# Designing a minibinder against a Natrialbaceae ester cyclase

The target is an ester cyclase from Natrialbaceae, and the sequence used here may be one domain of the protein.

Target sequence: MDEDMTFSDPLTEVEGLDDYKDLMRGRLSALPDTDAEFHEIVAEDDVVVVHFTYRGTHEGEYKGIEPTGNKVEGTAVMIDRLKDGKIVERTEEFDTLSWFQQLGVNPAEI

The site spans exposed β-strands and the helix and loops beside them, mixing hydrophobic and charged side chains with open backbone groups. The binder is a helical miniprotein of 86 residues.

Starting binder sequence: MSERERERRRELLDRIERAAEAFRRGEMSNDDVLDVMIDIRDELAANDDDAAEALRHIISNADVDDREQLNFALSALAFVIRRQLR

Computed backbone of the complex, before any changes:
Amino acid sequence: MDEDMTFSDPLTEVEGLDDYKDLMRGRLSALPDTDAEFHEIVAEDDVVVVHFTYRGTHEGEYKGIEPTGNKVEGTAVMIDRLKDGKIVERTEEFDTLSWFQQLGVNPAEI
Amino acid sequence: MSERERERRRELLDRIERAAEAFRRGEMSNDDVLDVMIDIRDELAANDDDAAEALRHIISNADVDDREQLNFALSALAFVIRRQLR
């Protein structure tokens, strides 16, 4: 991944590889059993797209939400843009309403 | 795809599944599992398939020190081979 890569999802935007790694470390700490089931992987030009189902158990604090022990799953799309074989931009899209509902959180209260 | 190529794909898939299980159990180091993925990626590189190209990028950009990225790449590798066997 490029040192100056960017990341965004519906909840978070990050600039720089070090901040991206910090974000991913936090997600892994909150859902240490995270798993992915792939549905589609394609590449064209300098773009890679992945469609997958994520699964995990909420066992650590994440974005101010104390662990619930709830199992979560949903579908996501990851879009990577590459330059010289390195990821320079990663975008993830997923259903935030479903995510918060599975954590037992009312999206209107956050 | 020939029956010989199909049998080779089944062997590669079996190798990936064993490596993934060993890695989840802590019986395989991060470097060892990455080496397995690189070997299989390089064997598949002769395919003219956009999924094989996507896989090459996923593996090449995986941080060897990040077990979650390695698990993600393993799952992608298994997926591509299963799709080729359909």

At the start, binder helix 4 lies along the strands around target F38, while helix 3 meets target V42, A43, V48 and L82 and reaches the loop at G85. Every structure and binding effect described here is a computer prediction, with no measurement behind it. Each step mutates the reference, meaning the best design so far, and is judged against it.

## Helix 4 and the target's strands

Step 1. Is the F72N+F79L variant worth pursuing for binding?

Result: No, it is predicted to bind far worse. In the reference, binder F72 rests on target A36, F38, F52 and M78, and binder F79 covers target F38 through I41. The variant cannot be placed reliably, so its contacts are unknown. Trading these helix 4 rings for a small amide and a leucine probably removes too much hydrophobic surface, though the two effects cannot be separated.

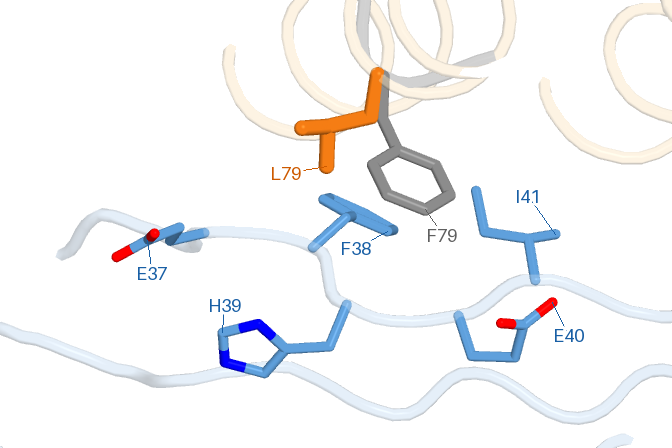
F79L near target F38, H39, E40 and I41, with the variant laid onto the reference pose, the old side chain gray, the new one orange and target residues blue. Only one of the repeated predictions is pictured each time, with dashes for its possible hydrogen bonds; the description keeps to bonds found in a majority of the models.

Step 2. Comment on whether A76V+R83E favours or disfavours binding to the target.

Result: The pair strongly disfavours predicted binding and leaves the binder's position uncertain. Binder A76 originally sits against target F38, and binder R83 forms a salt bridge with target E40. Valine may crowd the ring, while glutamate would face a like charge. Either could account for the drop.

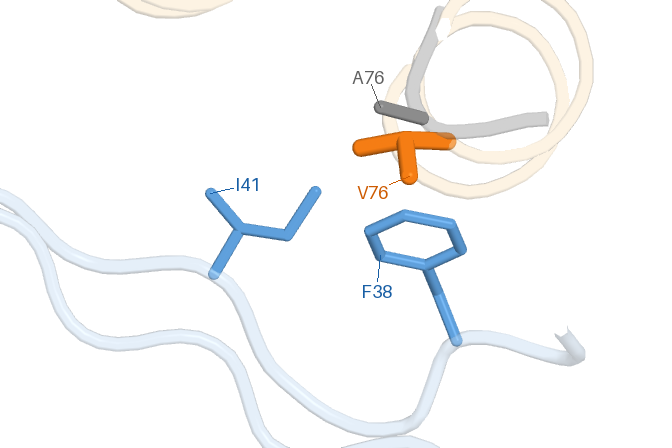
A76V near target F38 and I41, with the variant laid onto the reference pose.

Step 3. Is binding lost with A51W+F79I?

Result: Yes, predicted binding declines sharply, and no dependable complex emerges. Binder A51, on helix 3, only grazes target I41, and tryptophan may be too large for that spot. Isoleucine at binder 79 also lacks the flat face that phenylalanine lays over target F38 through I41. Both replacements of F79 fare badly, but each comes with a second mutation.

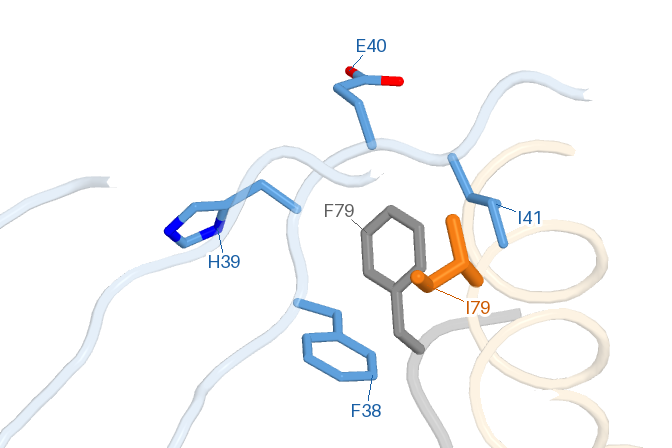
F79I beside target F38, H39, E40 and I41.

Step 4. Say whether V80I raises binding.

Result: It doesn't; it lowers predicted binding greatly. Binder V80, on helix 4, makes only glancing contact with target I41, and the isoleucine variant has no trustworthy placement. That light contact does not explain so large an effect. Perhaps even one added carbon disturbs the fit against the target or between the binder's own helices.

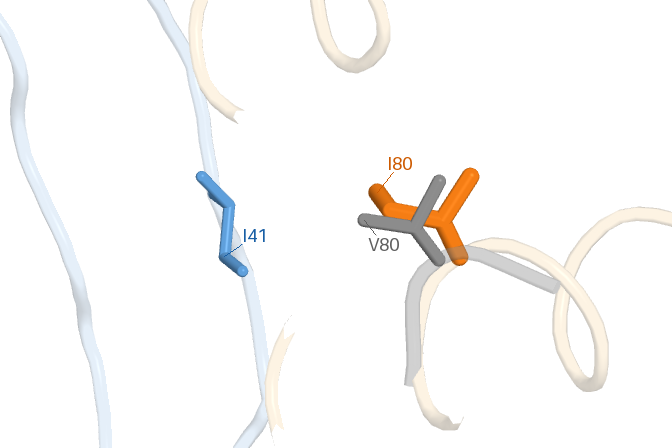
V80I beside target I41.

Step 5. What does S75Y do to binding?

Result: It greatly weakens predicted binding. Binder S75 lies against target F38 in the reference, whereas the model cannot settle on a complex with tyrosine there. A ring next to a phenylalanine might look like a chance for stacking, but the helix is already close to the strand and probably leaves no room for it.

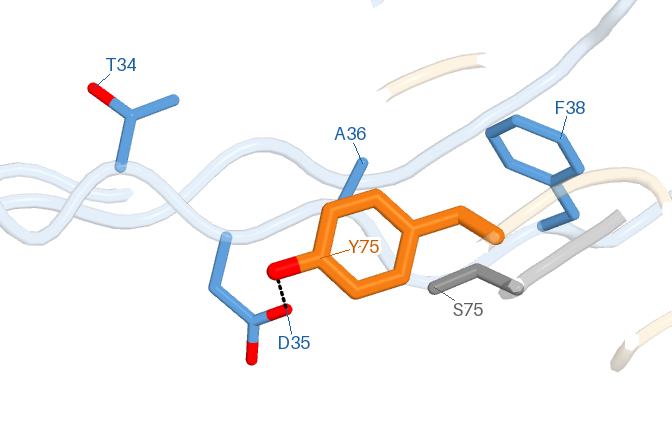
S75Y beside target T34, D35, A36 and F38.

Step 6. Is the A76V+R83F variant worth pursuing for binding?

Result: No, its predicted binding is far worse, again without a reliable bound arrangement. Phenylalanine at binder 83 cannot reproduce the salt bridge to target E40, and valine again replaces the alanine against target F38. As in step 2, added bulk and a lost positive charge come together, so neither can be singled out. The starting design is still the reference.

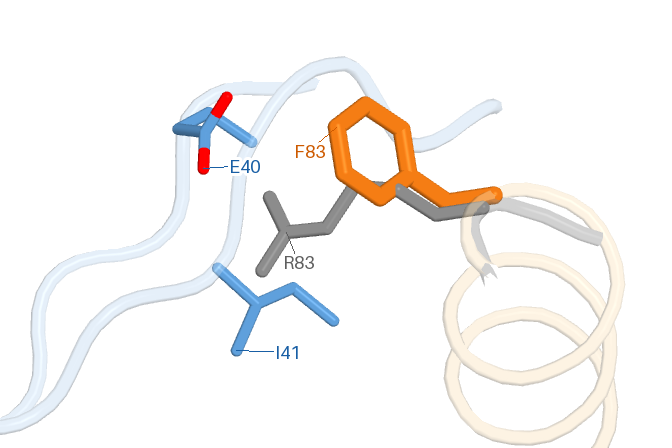
R83F near target E40 and I41, with the variant laid onto the reference pose.

## Helices 1 and 3

Step 7. Comment on whether R6K favours or disfavours binding to the target.

Result: It does neither in the prediction, and it is not kept. Binder position 6 is on helix 1, where neither arginine nor lysine makes a lasting contact with the target. Exchanging positive side chains away from the interface would be expected to matter little.

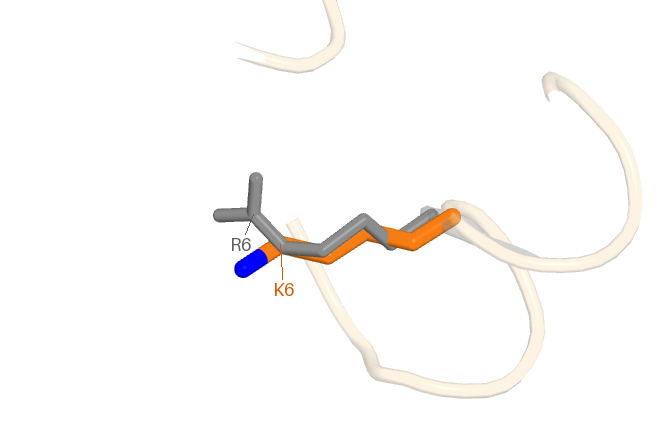
R6K, with no target residue near enough to be drawn.

Step 8. Is binding lost with A54G?

Result: No, predicted binding improves, and the A54G variant becomes the reference. Binder A54, on helix 3, rests on target V42 and A43, while glycine only brushes I41, A43 and V48. Lighter contact does not itself explain a gain, and glycine usually makes a helix less stable. One plausible reading is that removing the methyl group lets the helix settle more comfortably against the strands.

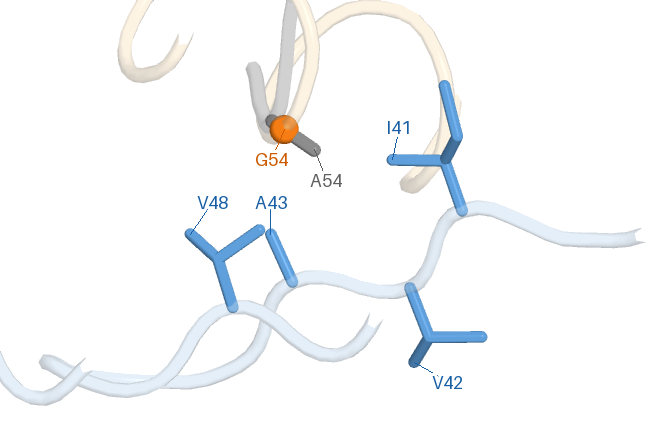
A54G beside target I41, V42, A43 and V48.

## The patch around target F38 and its flanks

Step 9. Say whether F72Y raises binding.

Result: It doesn't; predicted binding falls steeply. Binder F72 reaches target A36, F38, F52 and M78, but tyrosine retains only F38. The added hydroxyl probably suits this hydrophobic patch poorly, since it lengthens the side chain and is costly to bury without a hydrogen-bond partner. This single mutation shows that being aromatic is not enough here.

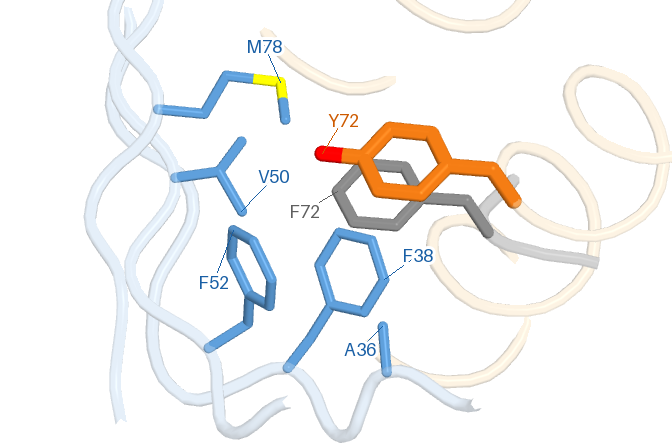
F72Y beside target A36, F38, V50, F52 and M78.

Step 10. What does F72M+R83K do to binding?

Result: It weakens predicted binding by a wide margin. Methionine at binder 72 keeps contact with target F38 and M78 but gives up A36 and F52. Lysine at binder 83 preserves the salt bridge with target E40. The contacts suggest that a flexible chain fills the patch less well than a ring, although this step does not isolate either mutation.

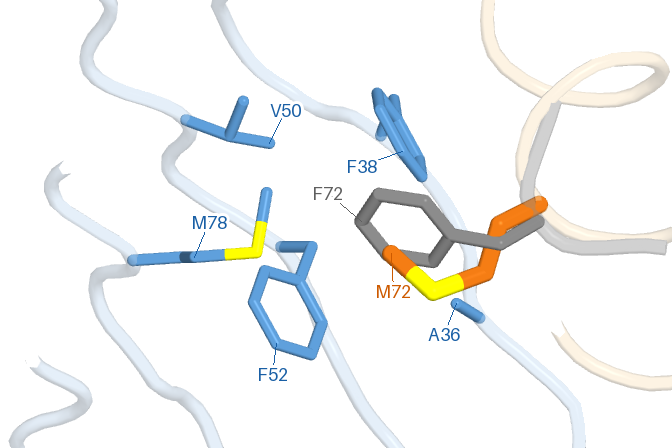
F72M beside target A36, F38, V50, F52 and M78.

Step 11. Is the D50E variant worth pursuing for binding?

Result: Not for binding, which is predicted to stay about the same. At binder position 50, on helix 3, aspartate and glutamate both merely skim target I41, V42 and A43. These residues offer no charged partner, so the longer acid apparently has nothing to gain. The reference still carries only A54G.

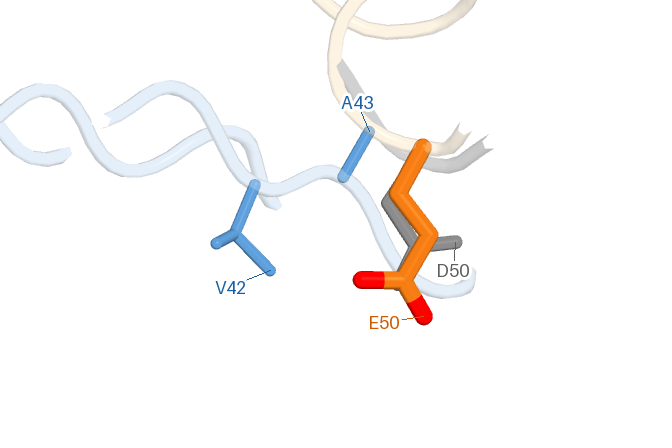
D50E beside target V42 and A43.

Step 12. Comment on whether E68H+R83K favours or disfavours binding to the target.

Result: The pair favours predicted binding, and both mutations join A54G in the new reference. Binder E68, early in helix 4, contacts only target T34 in the previous reference. Histidine lies against both L28 and T34 and hydrogen-bonds to the backbone of target L31. Binder K83 maintains the salt bridge with target E40, while the one between binder D63 and target K21 disappears.

A ring that can both pack and hydrogen-bond plausibly suits this partly hydrophobic edge better than an acid does. Neither mutation is tested alone, however, so the credit belongs to the pair.

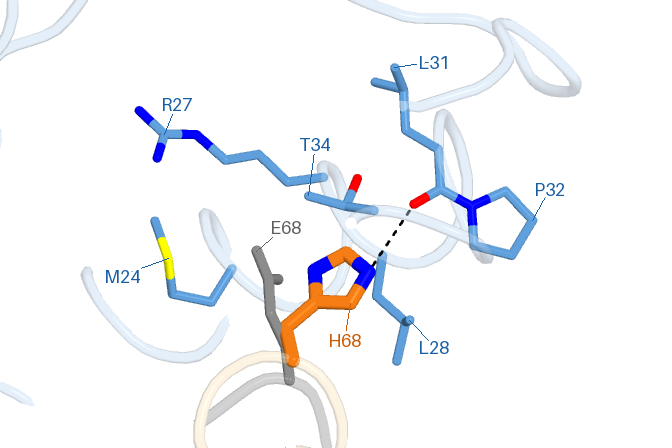
E68H beside target M24, R27, L28, L31, P32 and T34.

Step 13. Is binding lost with A51S+F72M?

Result: Yes, predicted binding declines markedly, so the reference stands. Binder S51 gains a hydrogen bond to the backbone of target I41, which alanine only grazed, and the salt bridge from binder D63 to target K21 returns. Yet binder M72 makes just faint contact with target A36 and F38, and binder H68 loses its bond to target L31. Read alongside steps 9 and 10, this suggests that new polar contacts cannot make up for poorer packing at position 72.

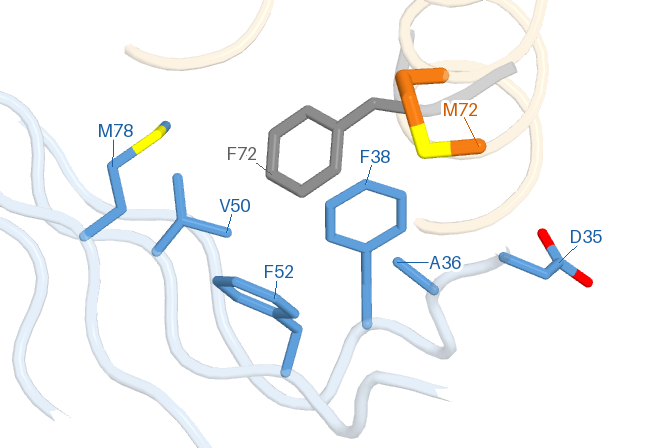
F72M beside target D35, A36, F38, V50, F52 and M78.

## The rim of the interface

Step 14. Say whether D66E raises binding.

Result: It doesn't; predicted binding is about flat, and the mutation is left behind. Binder D66, in the loop before helix 4, hardly reaches target M24. The longer glutamate lies against target K21 and forms a salt bridge with R25, and binder D63 pairs with K21 again. Meanwhile binder H68 gains target M24 but loses T34 and the hydrogen bond to L31. The gains and losses may cancel, and exposed salt bridges often add little because water competes for the charges.

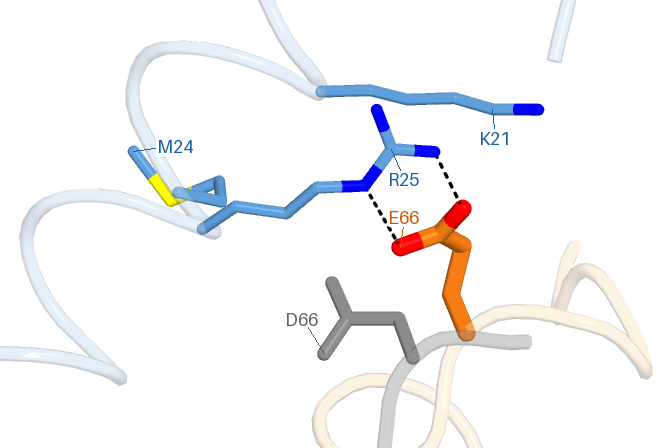
D66E beside target K21, M24 and R25.

Step 15. What does E5T+D50A do to binding?

Result: Nothing notable; predicted binding holds steady, and the pair is not adopted. Binder position 5, on helix 1, has no persistent target contact with either side chain. Where D50 only skimmed the strand, binder A50 forms a backbone-to-backbone hydrogen bond with target A43, and binder A51 now rests on target I41. The fit looks closer but brings no clear benefit.

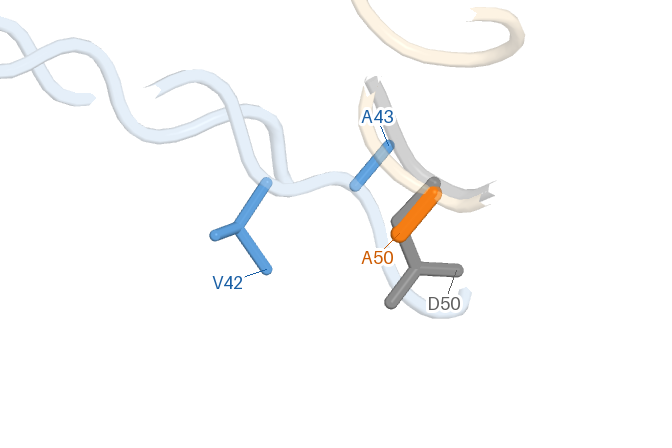
D50A, as paired with E5T, beside target V42 and A43.

Step 16. Is the D50A variant worth pursuing for binding?

Result: Not for binding; the prediction is essentially unchanged, and the reference stays. Binder A50 again bonds through its backbone to target A43 and here also contacts V42, while binder A51 again meets I41. These changes therefore do not need E5T. With aspartate, glutamate and alanine faring alike, position 50 appears tolerant.

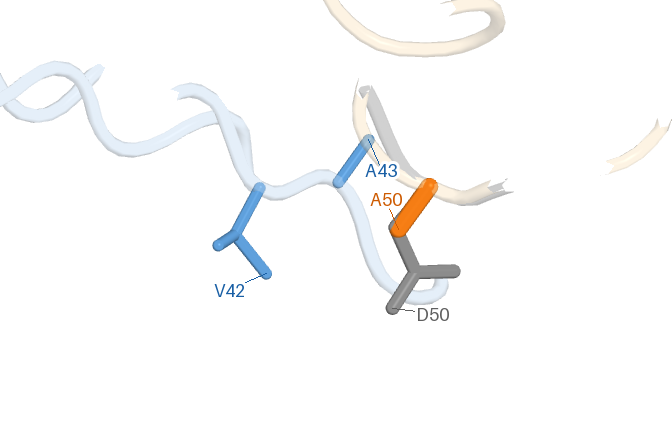
D50A alone, beside target V42 and A43.

## What this target wants

The best design is the one from step 12, carrying A54G+E68H+R83K. It is predicted to bind far better than the starting design, and its interface is modelled with confidence.

Final binder sequence: MSERERERRRELLDRIERAAEAFRRGEMSNDDVLDVMIDIRDELAANDDDAAEGLRHIISNADVDDRHQLNFALSALAFVIRKQLR

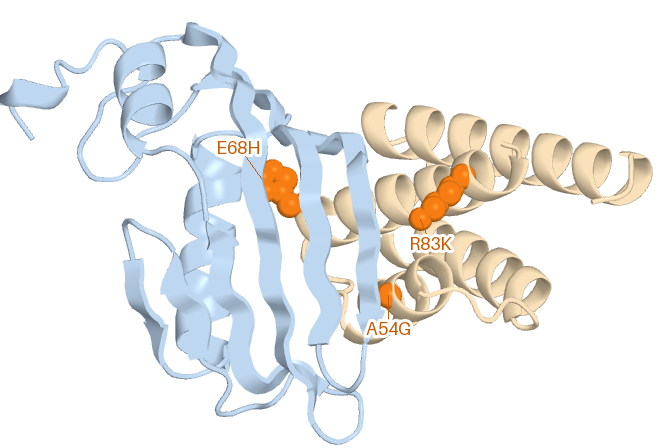
The whole final complex, with the target pale blue, the binder pale orange and the side chains that differ from the start shown as orange spheres.

The predictions favour a close hydrophobic fit around target F38. Binder position 72 does best as phenylalanine, spanning target A36, F38, F52 and M78. Binder F79 covers the strand from F38 to I41 and also seems worth keeping, though it is only replaced alongside other mutations. Between these rings, the modelled fit uses small residues: A76 against target F38, and S75, which also hydrogen-bonds to the backbone of target A36.

At the ends of helix 4, the favoured combination is histidine at 68, against target L28, L31 and T34, and lysine at 83, offering a positive charge to target E40. Binder R67 adds contact with target L28. On helix 3, the predictions prefer glycine to alanine at 54. Binder E53, H57 and I58 pack against the strands, and N61 hydrogen-bonds to the backbone of target M1, G85 and I87, but no step tests these positions.

The predictions argue against tyrosine at 72, tyrosine at 75 and even slightly more bulk at 80. Less directly, they warn against methionine or asparagine at 72, larger residues at 51 or 76, and losing the positive charge at 83. The changes tried on helix 1 and at 50 and 66 make little predicted difference, even when they add contacts, so the close fit of helix 4 against the strands is the first thing to protect.